# Changing a minibinder against malonate decarboxylase holo-ACP synthase

The target was malonate decarboxylase holo-ACP synthase from Acinetobacter, possibly a single domain of it.

Target sequence: PEELTHVDLQQFEHLAERLQSISSIMKNFSGCWGYTGSFGFELATGIKTVTQHSDIDLLIRAEQPFAKTQAIELLENFQQAGLNVDIQLQLPQGGLALKEWAGKSGNVLLKRSDGAVLVDNPWT

Starting binder: NLYFVIEIDGKPIFVFFDESELSSVEEIIEKNNLDIEEVKEEVRKRIKESRSKALKKLLEFLDKLQ

Co-folded model of the target and the binder:
Amino acid sequence: PEELTHVDLQQFEHLAERLQSISSIMKNFSGCWGYTGSFGFELATGIKTVTQHSDIDLLIRAEQPFAKTQAIELLENFQQAGLNVDIQLQLPQGGLALKEWAGKSGNVLLKRSDGAVLVDNPWT
Amino acid sequence: NLYFVIEIDGKPIFVFFDESELSSVEEIIEKNNLDIEEVKEEVRKRIKESRSKALKKLLEFLDKLQ
Repeated sequence: PEELTHVDLQQFEHLAERLQSISSIMKNFSGCWGYTGSFGFELATGIKTVTQHSDIDLLIRAEQPFAKTQAIELLENFQQAGLNVDIQLQLPQGGLALKEWAGKSGNVLLKRSDGAVLVDNPWT
Repeated sequence: NLYFVIEIDGKPIFVFFDESELSSVEEIIEKNNLDIEEVKEEVRKRIKESRSKALKKLLEFLDKLQ
């Protein structure tokens, strides 16, 4: 139902290399992903809030379980590219940092509107 | 889950809003010392261009911050 809006990348010259790298890394990702946070706000409003030194926030919609090995690989790709991005998985039950899901802990912090909960399987 | 879709280099890219993302908007406005009325004006312009339901909800939220 949302209409597609074309965005002119010329207004983001200060981010151009990072945006190209993000697009390249995410090129083969088949799921729903996008921008959120300050850059999402900038895309929505046109008001500049992101500088060359700002983190870029990504969100991946994870309606179905997202494999830990996939999370590790994705983080490695961003690290090898020298990118500091903040990536959140959006699950039906809440938000989960990609870095936390990729970690070695058996439990992860699921961020919900009513508070944070420590869980072992955030999809159940 | 509230979102809209933009096109970058011929690919659909999502921009996400939901209730938690709207509280993040308040923080962004405060952190960047933005004028809410100027933000609302820019959103109104973009609503005219795209007719986005997500942007209309953002404007409703901004109206409540006053």

All structures and outcomes described here were computed, not measured.

## 1. I6M, E7P and S52Y

In the binder's first strand, Ile6 packed against target Val7 and Leu43, while Glu7 hydrogen-bonded to target His6 and paired backbones with target Thr5 and Val7. Loop residue Ser52 grazed target Glu2. With these changes, predicted binding went down.

Tyr52 reached target Thr5, but Met6 and Pro7 made only glancing contacts. Proline has no backbone NH to donate, which probably helped undo the strand pairing. The starting design remained the running best.

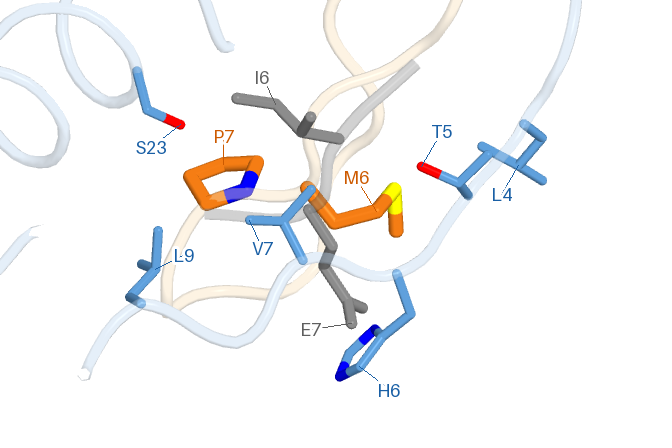
E7P and I6M near target Leu4 to Val7, with the old binder laid onto the new pose, old side chains gray, new ones orange and target residues blue. In every panel, a dashed line is a polar contact in that particular model; the text follows the consensus of the predictions, so the two can differ.

## 2. N32M and E42S

Asn32, in the binder's first helix, rested on target Thr49, and Glu42, in the second, on target Ile47. The variant ended up binding worse in the prediction.

Met32 only brushed the target, and Ser42 touched target Thr45 instead of Ile47. Serine may have been too short to replace the packing supplied by glutamate's methylene groups. Neither change was kept.

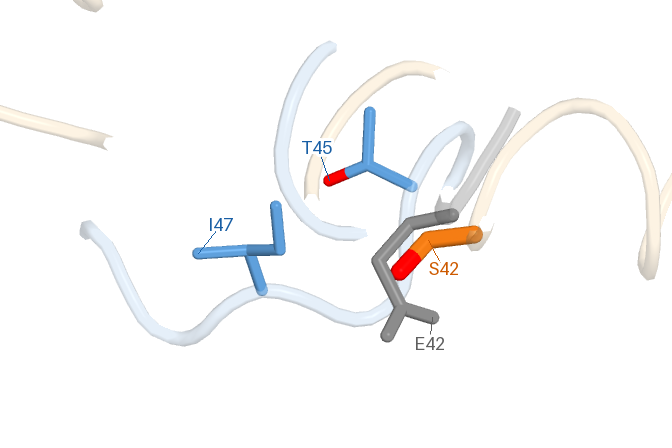
E42S beside target Thr45 and Ile47.

## 3. R46H, R51K and S52T

Arg46, in the second helix, hydrogen-bonded to the backbone of target Leu43 and Thr45. In the following loop, Arg51 had no steady partner and Ser52 skimmed target Glu2. Binding was evaluated for this variant, and the changes were predicted to hurt it severely.

No reliable complex emerged. Histidine lacks arginine's reach, a plausible cause, although the loop changes could not be excluded. All were discarded.

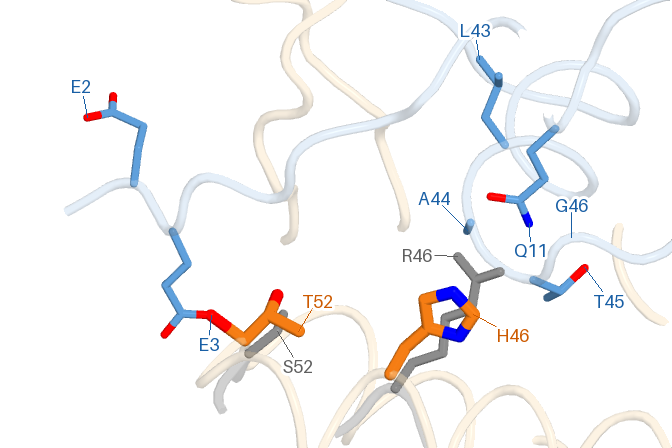
R46H and S52T with target Glu2, Glu3 and Leu43 to Gly46.

## 4. F4W and F61H

Phe4, in the first strand, packed against target Glu2 and Ala44; Phe61, in the third helix, had no lasting target contact. Predicted binding stayed put.

Trp4 hydrogen-bonded to the backbone of target Glu3 and spread over target Thr5, Leu43 and Ala44, while His61 stayed off the interface. There seemed to be room for a larger ring, but the added contacts brought no net gain, and the running best stood.

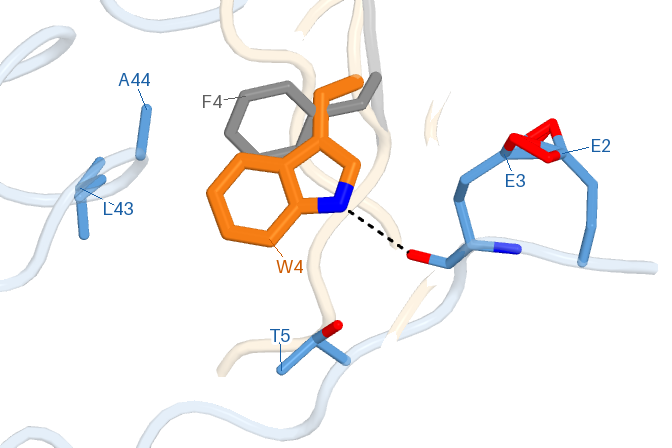
F4W among target Glu2, Glu3, Thr5, Leu43 and Ala44.

## 5. I6V, F14E and N32I

Ile6 touched target Val7 and Leu43, and Asn32 touched target Thr49. Phe14, in the second strand, lay on target Cys32 and Trp33 and paired backbones with target Trp33 and Tyr35. In the model, the binder ended up binding worse.

Ile32 still met Thr49, but the shorter Val6 lost Leu43, and Glu14 retained only the backbone link to Tyr35. Thinner packing by both strands was a likely cause. The changes were dropped.

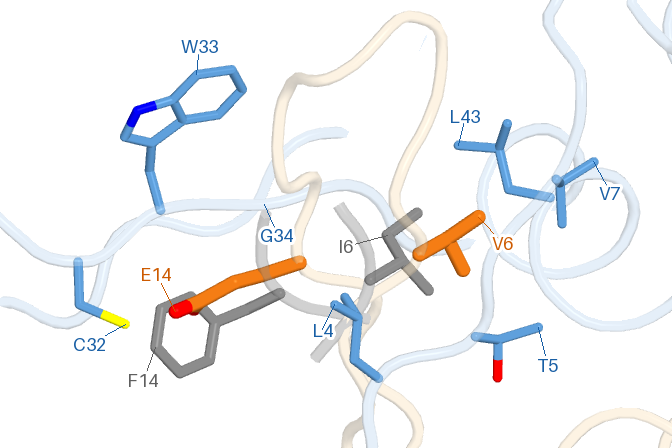
F14E and I6V with target Val7, Cys32, Trp33 and Leu43.

## 6. F16L, I29V and L34P

Phe16, in the second strand, nestled among target Cys32, Trp33, Gly34, Leu59 and Arg61. Ile29, in the first helix, and Leu34, in the next loop, both covered target Phe41, with Leu34 also touching target Ile47. The changes were predicted to hurt binding badly.

The binder could not be placed with confidence. Each change shrank a hydrophobic side chain, and proline also constrained the loop, so any could have contributed. None was retained.

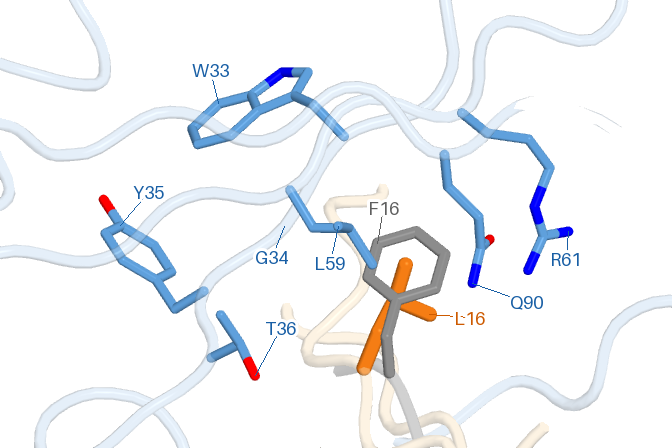
F16L with target Trp33, Gly34, Tyr35, Leu59 and Arg61.

## 7. K11D and R46W

Lys11, in the second strand, grazed target Lys27, and Arg46 bonded to the backbone of target Leu43 and Thr45. Computed binding fell.

Asp11 made only slight contact with target Ser23. Trp46 packed against target Thr5, Val7 and Thr45 but gave up the hydrogen bonds, suggesting that bulk was a poor substitute for a flexible, positively charged side chain. The variant was set aside.

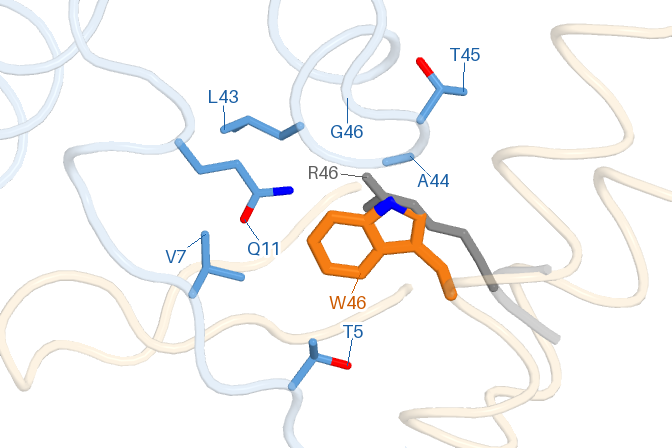
R46W with target Thr5, Val7, Leu43 and Thr45.

## 8. V5I and I28F

Val5, in the first strand, packed on target Leu4 and paired backbones with target Thr5. Ile28, in the first helix, sat among target Ser38, Phe41 and Thr49. The binder ended up with far worse predicted binding.

There was no trustworthy pose to inspect. Both side chains grew, and a rigid ring may have fitted poorly in the space isoleucine had filled. The starting design remained the running best.

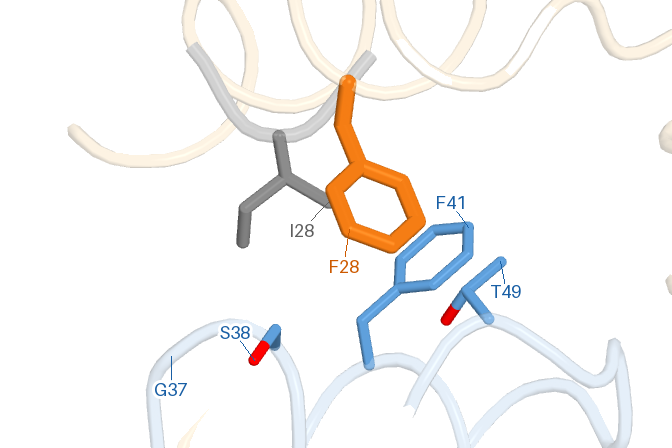
I28F with target Gly37, Ser38, Phe41 and Thr49.

## 9. K11M and E21H

Lys11 had just a marginal contact with target Lys27, while Glu21, in the first helix, hydrogen-bonded to target Thr36. On evaluation, the pair was predicted to help binding.

Met11 packed against target Ser23, Met26, Lys27 and Trp33, and His21 against target Thr36 and Leu59. Binder Phe17 also gained contact with target Gly40 and Phe41. Removing charges beside partly hydrophobic surfaces probably allowed closer packing, though neither change was tested alone. Both were carried forward in the new running best.

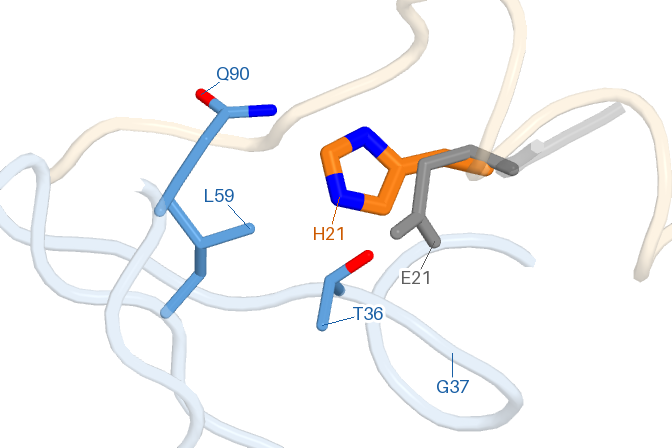
E21H with target Thr36, Gly37, Leu59 and Gln90.

## 10. I28S, E42N and V43L

Ile28 contacted target Gly37, Ser38, Phe41 and Thr49. In the second helix, Glu42 lay against target Ile47 and Val43 skimmed target Thr45. Predicted binding went down.

Asn42 kept Ile47 and Leu43 settled onto Thr45, but Ser28 touched only Phe41. Together with variant 8, this suggested that position 28 suited a medium-sized aliphatic side chain. The changes were not adopted.

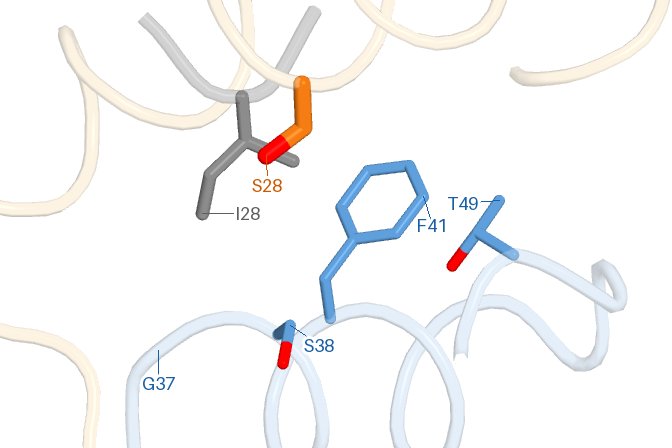
I28S with target Gly37, Ser38, Phe41 and Thr49.

## 11. V5T, E7D and F14R

Val5 and Glu7 both touched target Leu4 and paired with the target's strand, with Glu7 also bonding to target His6. Phe14 rested on target Cys32 and Trp33. The binder ended up binding far better in the prediction.

Thr5 kept Leu4 but lost its backbone pairing. Asp7 preserved its hydrogen bonds and now packed against His6, while binder Asp9 gained a backbone bond to target Val7. Arg14 retained the phenylalanine's packing and added a hydrogen bond to the backbone of Trp33. Arginine's long stem and donor tip probably suited this site better than the glutamate of variant 5, but the credit could not be divided. All three changes entered the running best.

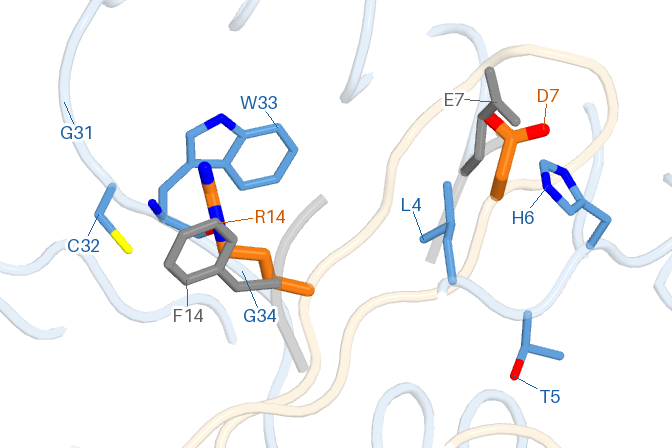
E7D and F14R with target Leu4, Thr5, His6, Cys32 and Trp33.

## 12. I8L, V25H and N32H

Ile8, in the first strand, packed against target Leu9 and Phe12. In the first helix, Val25 met target Phe41 and Asn32 met target Thr49. These changes were predicted to hurt binding greatly.

Each new residue kept its partners, and Leu8 added target Val7, although binder Ile6 and Asp7 lost some packing. The contacts did not explain so large a decline; placing polar histidine against Phe41 may have been costly. The variant was rejected.

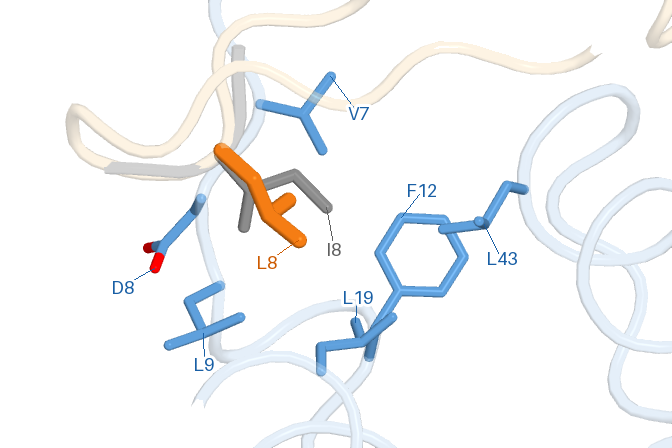
I8L with target Val7, Leu9, Phe12 and Leu19.

## 13. N1S and F17L

The binder's terminal Asn1 hydrogen-bonded to target Arg61, and Phe17, in the loop after the second strand, touched target Ala44. Modelled binding held steady.

Ser1 bonded to Arg61 through both side chain and backbone, whereas Leu17 had no consistent partner. Either the Phe17 contact mattered little or the changes offset each other. The running best was unchanged.

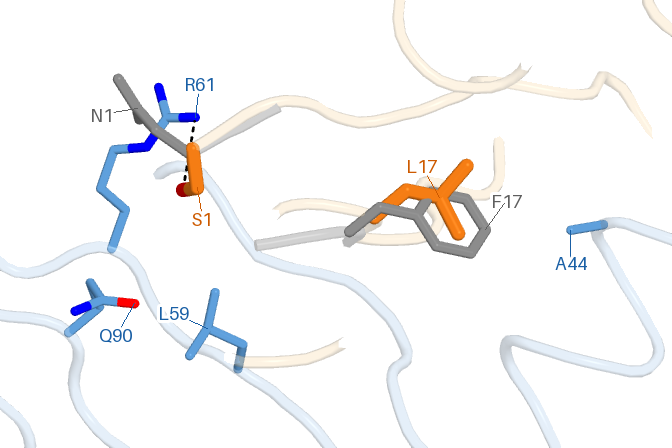
N1S and F17L with target Ala44, Leu59, Arg61 and Gln90.

## 14. Y3L, I28F and N32I

Tyr3, in the first strand, grazed target Cys32 and Arg61. Ile28 packed among target Ser38, Phe41 and Thr49, and Asn32 shared Thr49. The variant ended up with much poorer predicted binding.

Leu3 only brushed target Glu2. Phe28 and Ile32 kept the same partners, but binder Leu34 lost target Ile47, perhaps because the ring crowded this region. I28F had now accompanied two large declines, though never alone. Nothing was kept.

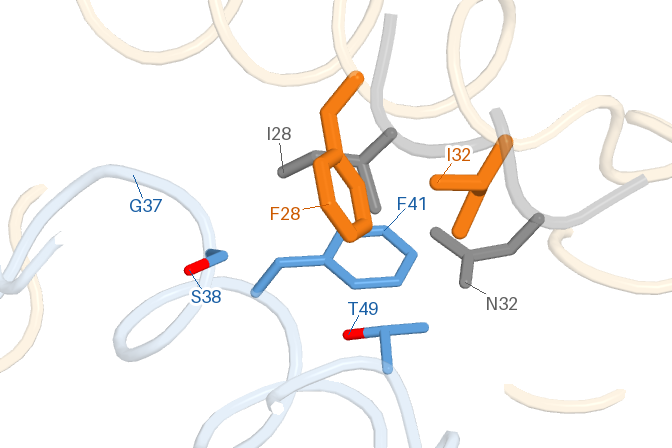
I28F and N32I with target Ser38, Phe41 and Thr49.

## 15. Y3H, R46K and R51H

Tyr3 lay at the fringe of target Cys32 and Arg61. Arg46 bonded to the backbone of target Leu43 and Ala44, and Arg51 formed a salt bridge with target Glu3. In the computed comparison, the changes neither helped nor hurt binding.

His3 had no steady contact, Lys46 merely skimmed target Ala44 and Thr45, and His51 packed on Glu3. Arginine's hydrogen bonds at position 46 therefore appeared dispensable here. Length and positive charge, which lysine shares but histidine and tryptophan do not, may have mattered more. The running best stood.

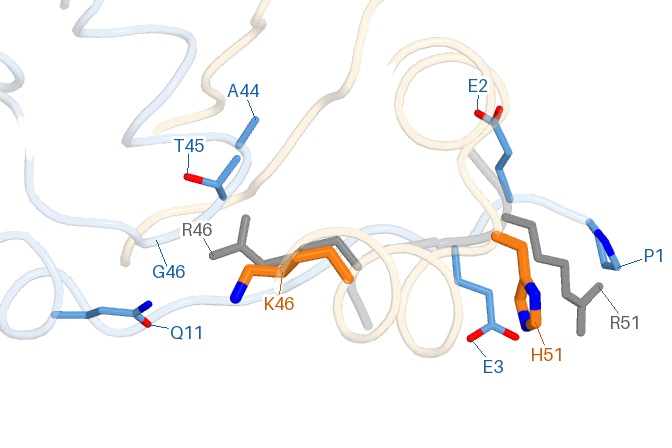
R46K and R51H with target Glu3, Ala44 and Thr45.

## 16. F4Y, H21Q and S50K

Phe4 touched target Ala44, His21 lay on target Thr36, and Ser50, in the second helix, paired backbones with target Glu3. Predicted binding stayed about the same.

Tyr4 kept Ala44, Gln21 kept Thr36 and bonded to the backbone of target Gly37, and Lys50 formed a salt bridge with target Glu2. These polar gains may only have repaid the cost of displacing water. They were not carried forward.

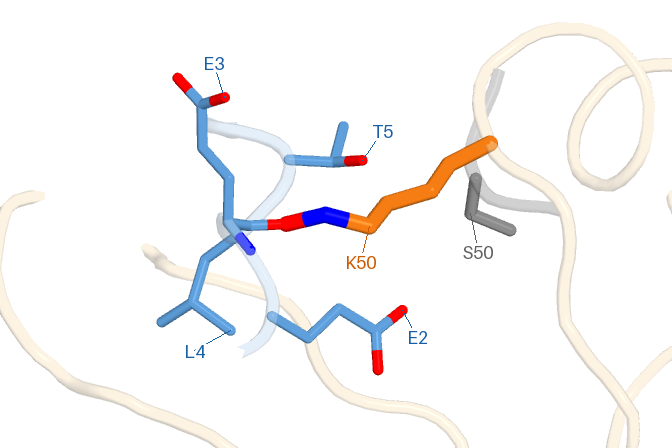
S50K with target Glu2, Glu3, Leu4 and Thr5.

## 17. R14F, N32T and K53L

Arg14 packed on target Cys32 and Trp33 and bonded to the latter's backbone. Asn32 touched target Thr49, and the backbone of Lys53, in the third helix, bonded to target Glu2. The binder ended up binding far worse in the model.

Phe14 kept the packing but lacked the side-chain hydrogen bond, Thr32 nearly lost Thr49, and Leu53 had no steady contact. This was consistent with a benefit from Arg14, without isolating it. The changes were discarded.

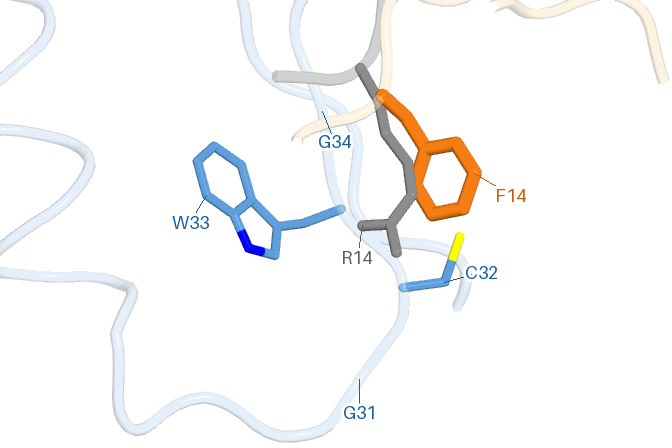
R14F with target Gly31, Cys32, Trp33 and Gly34.

## What the predictions favored

The best design overall was variant 11, carrying V5T, E7D, K11M, F14R and E21H. Its modelled interface was confident, and its predicted binding was far better than that of the start.

Final binder: NLYFTIDIDGMPIRVFFDESHLSSVEEIIEKNNLDIEEVKEEVRKRIKESRSKALKKLLEFLDKLQ

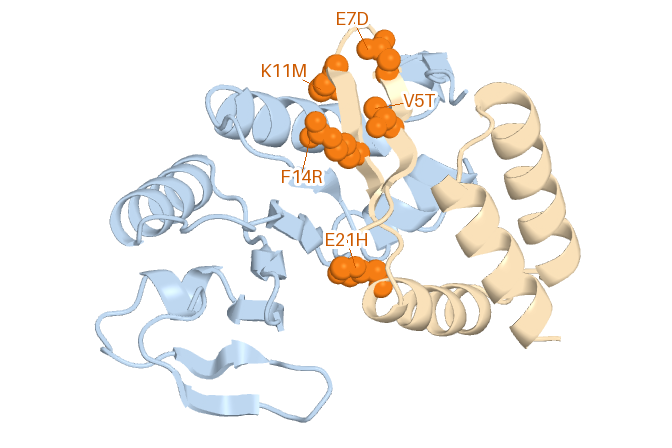
The final complex, with the target pale blue, the binder pale orange and the changed side chains as orange spheres.

The predictions favored backbone pairing along two target strands: binder Asp7 and Asp9 with target Thr5 and Val7, and binder Arg14 and Phe16 with target Tyr35. Around these, they favored hydrophobic side chains at binder positions 6, 8, 11, 13 and 15, and a ring at 16 reaching target Leu59 and Arg61. Aliphatic residues at binder positions 25, 28, 29, 34 and 39 covered target Phe41.

Among polar residues, they favored aspartate at binder position 7 beside target His6, arginine at 14 over target Trp33, histidine or glutamine at 21, and arginine or lysine at 46. Position 4 tolerated different aromatic rings.

Changes to avoid, always judged in combination, included proline in the first strand, glutamate at 14, phenylalanine or serine at 28, and rings at 46. Every variant replacing binder Asn32 also had poorer predicted binding, although its contact with target Thr49 did not explain why.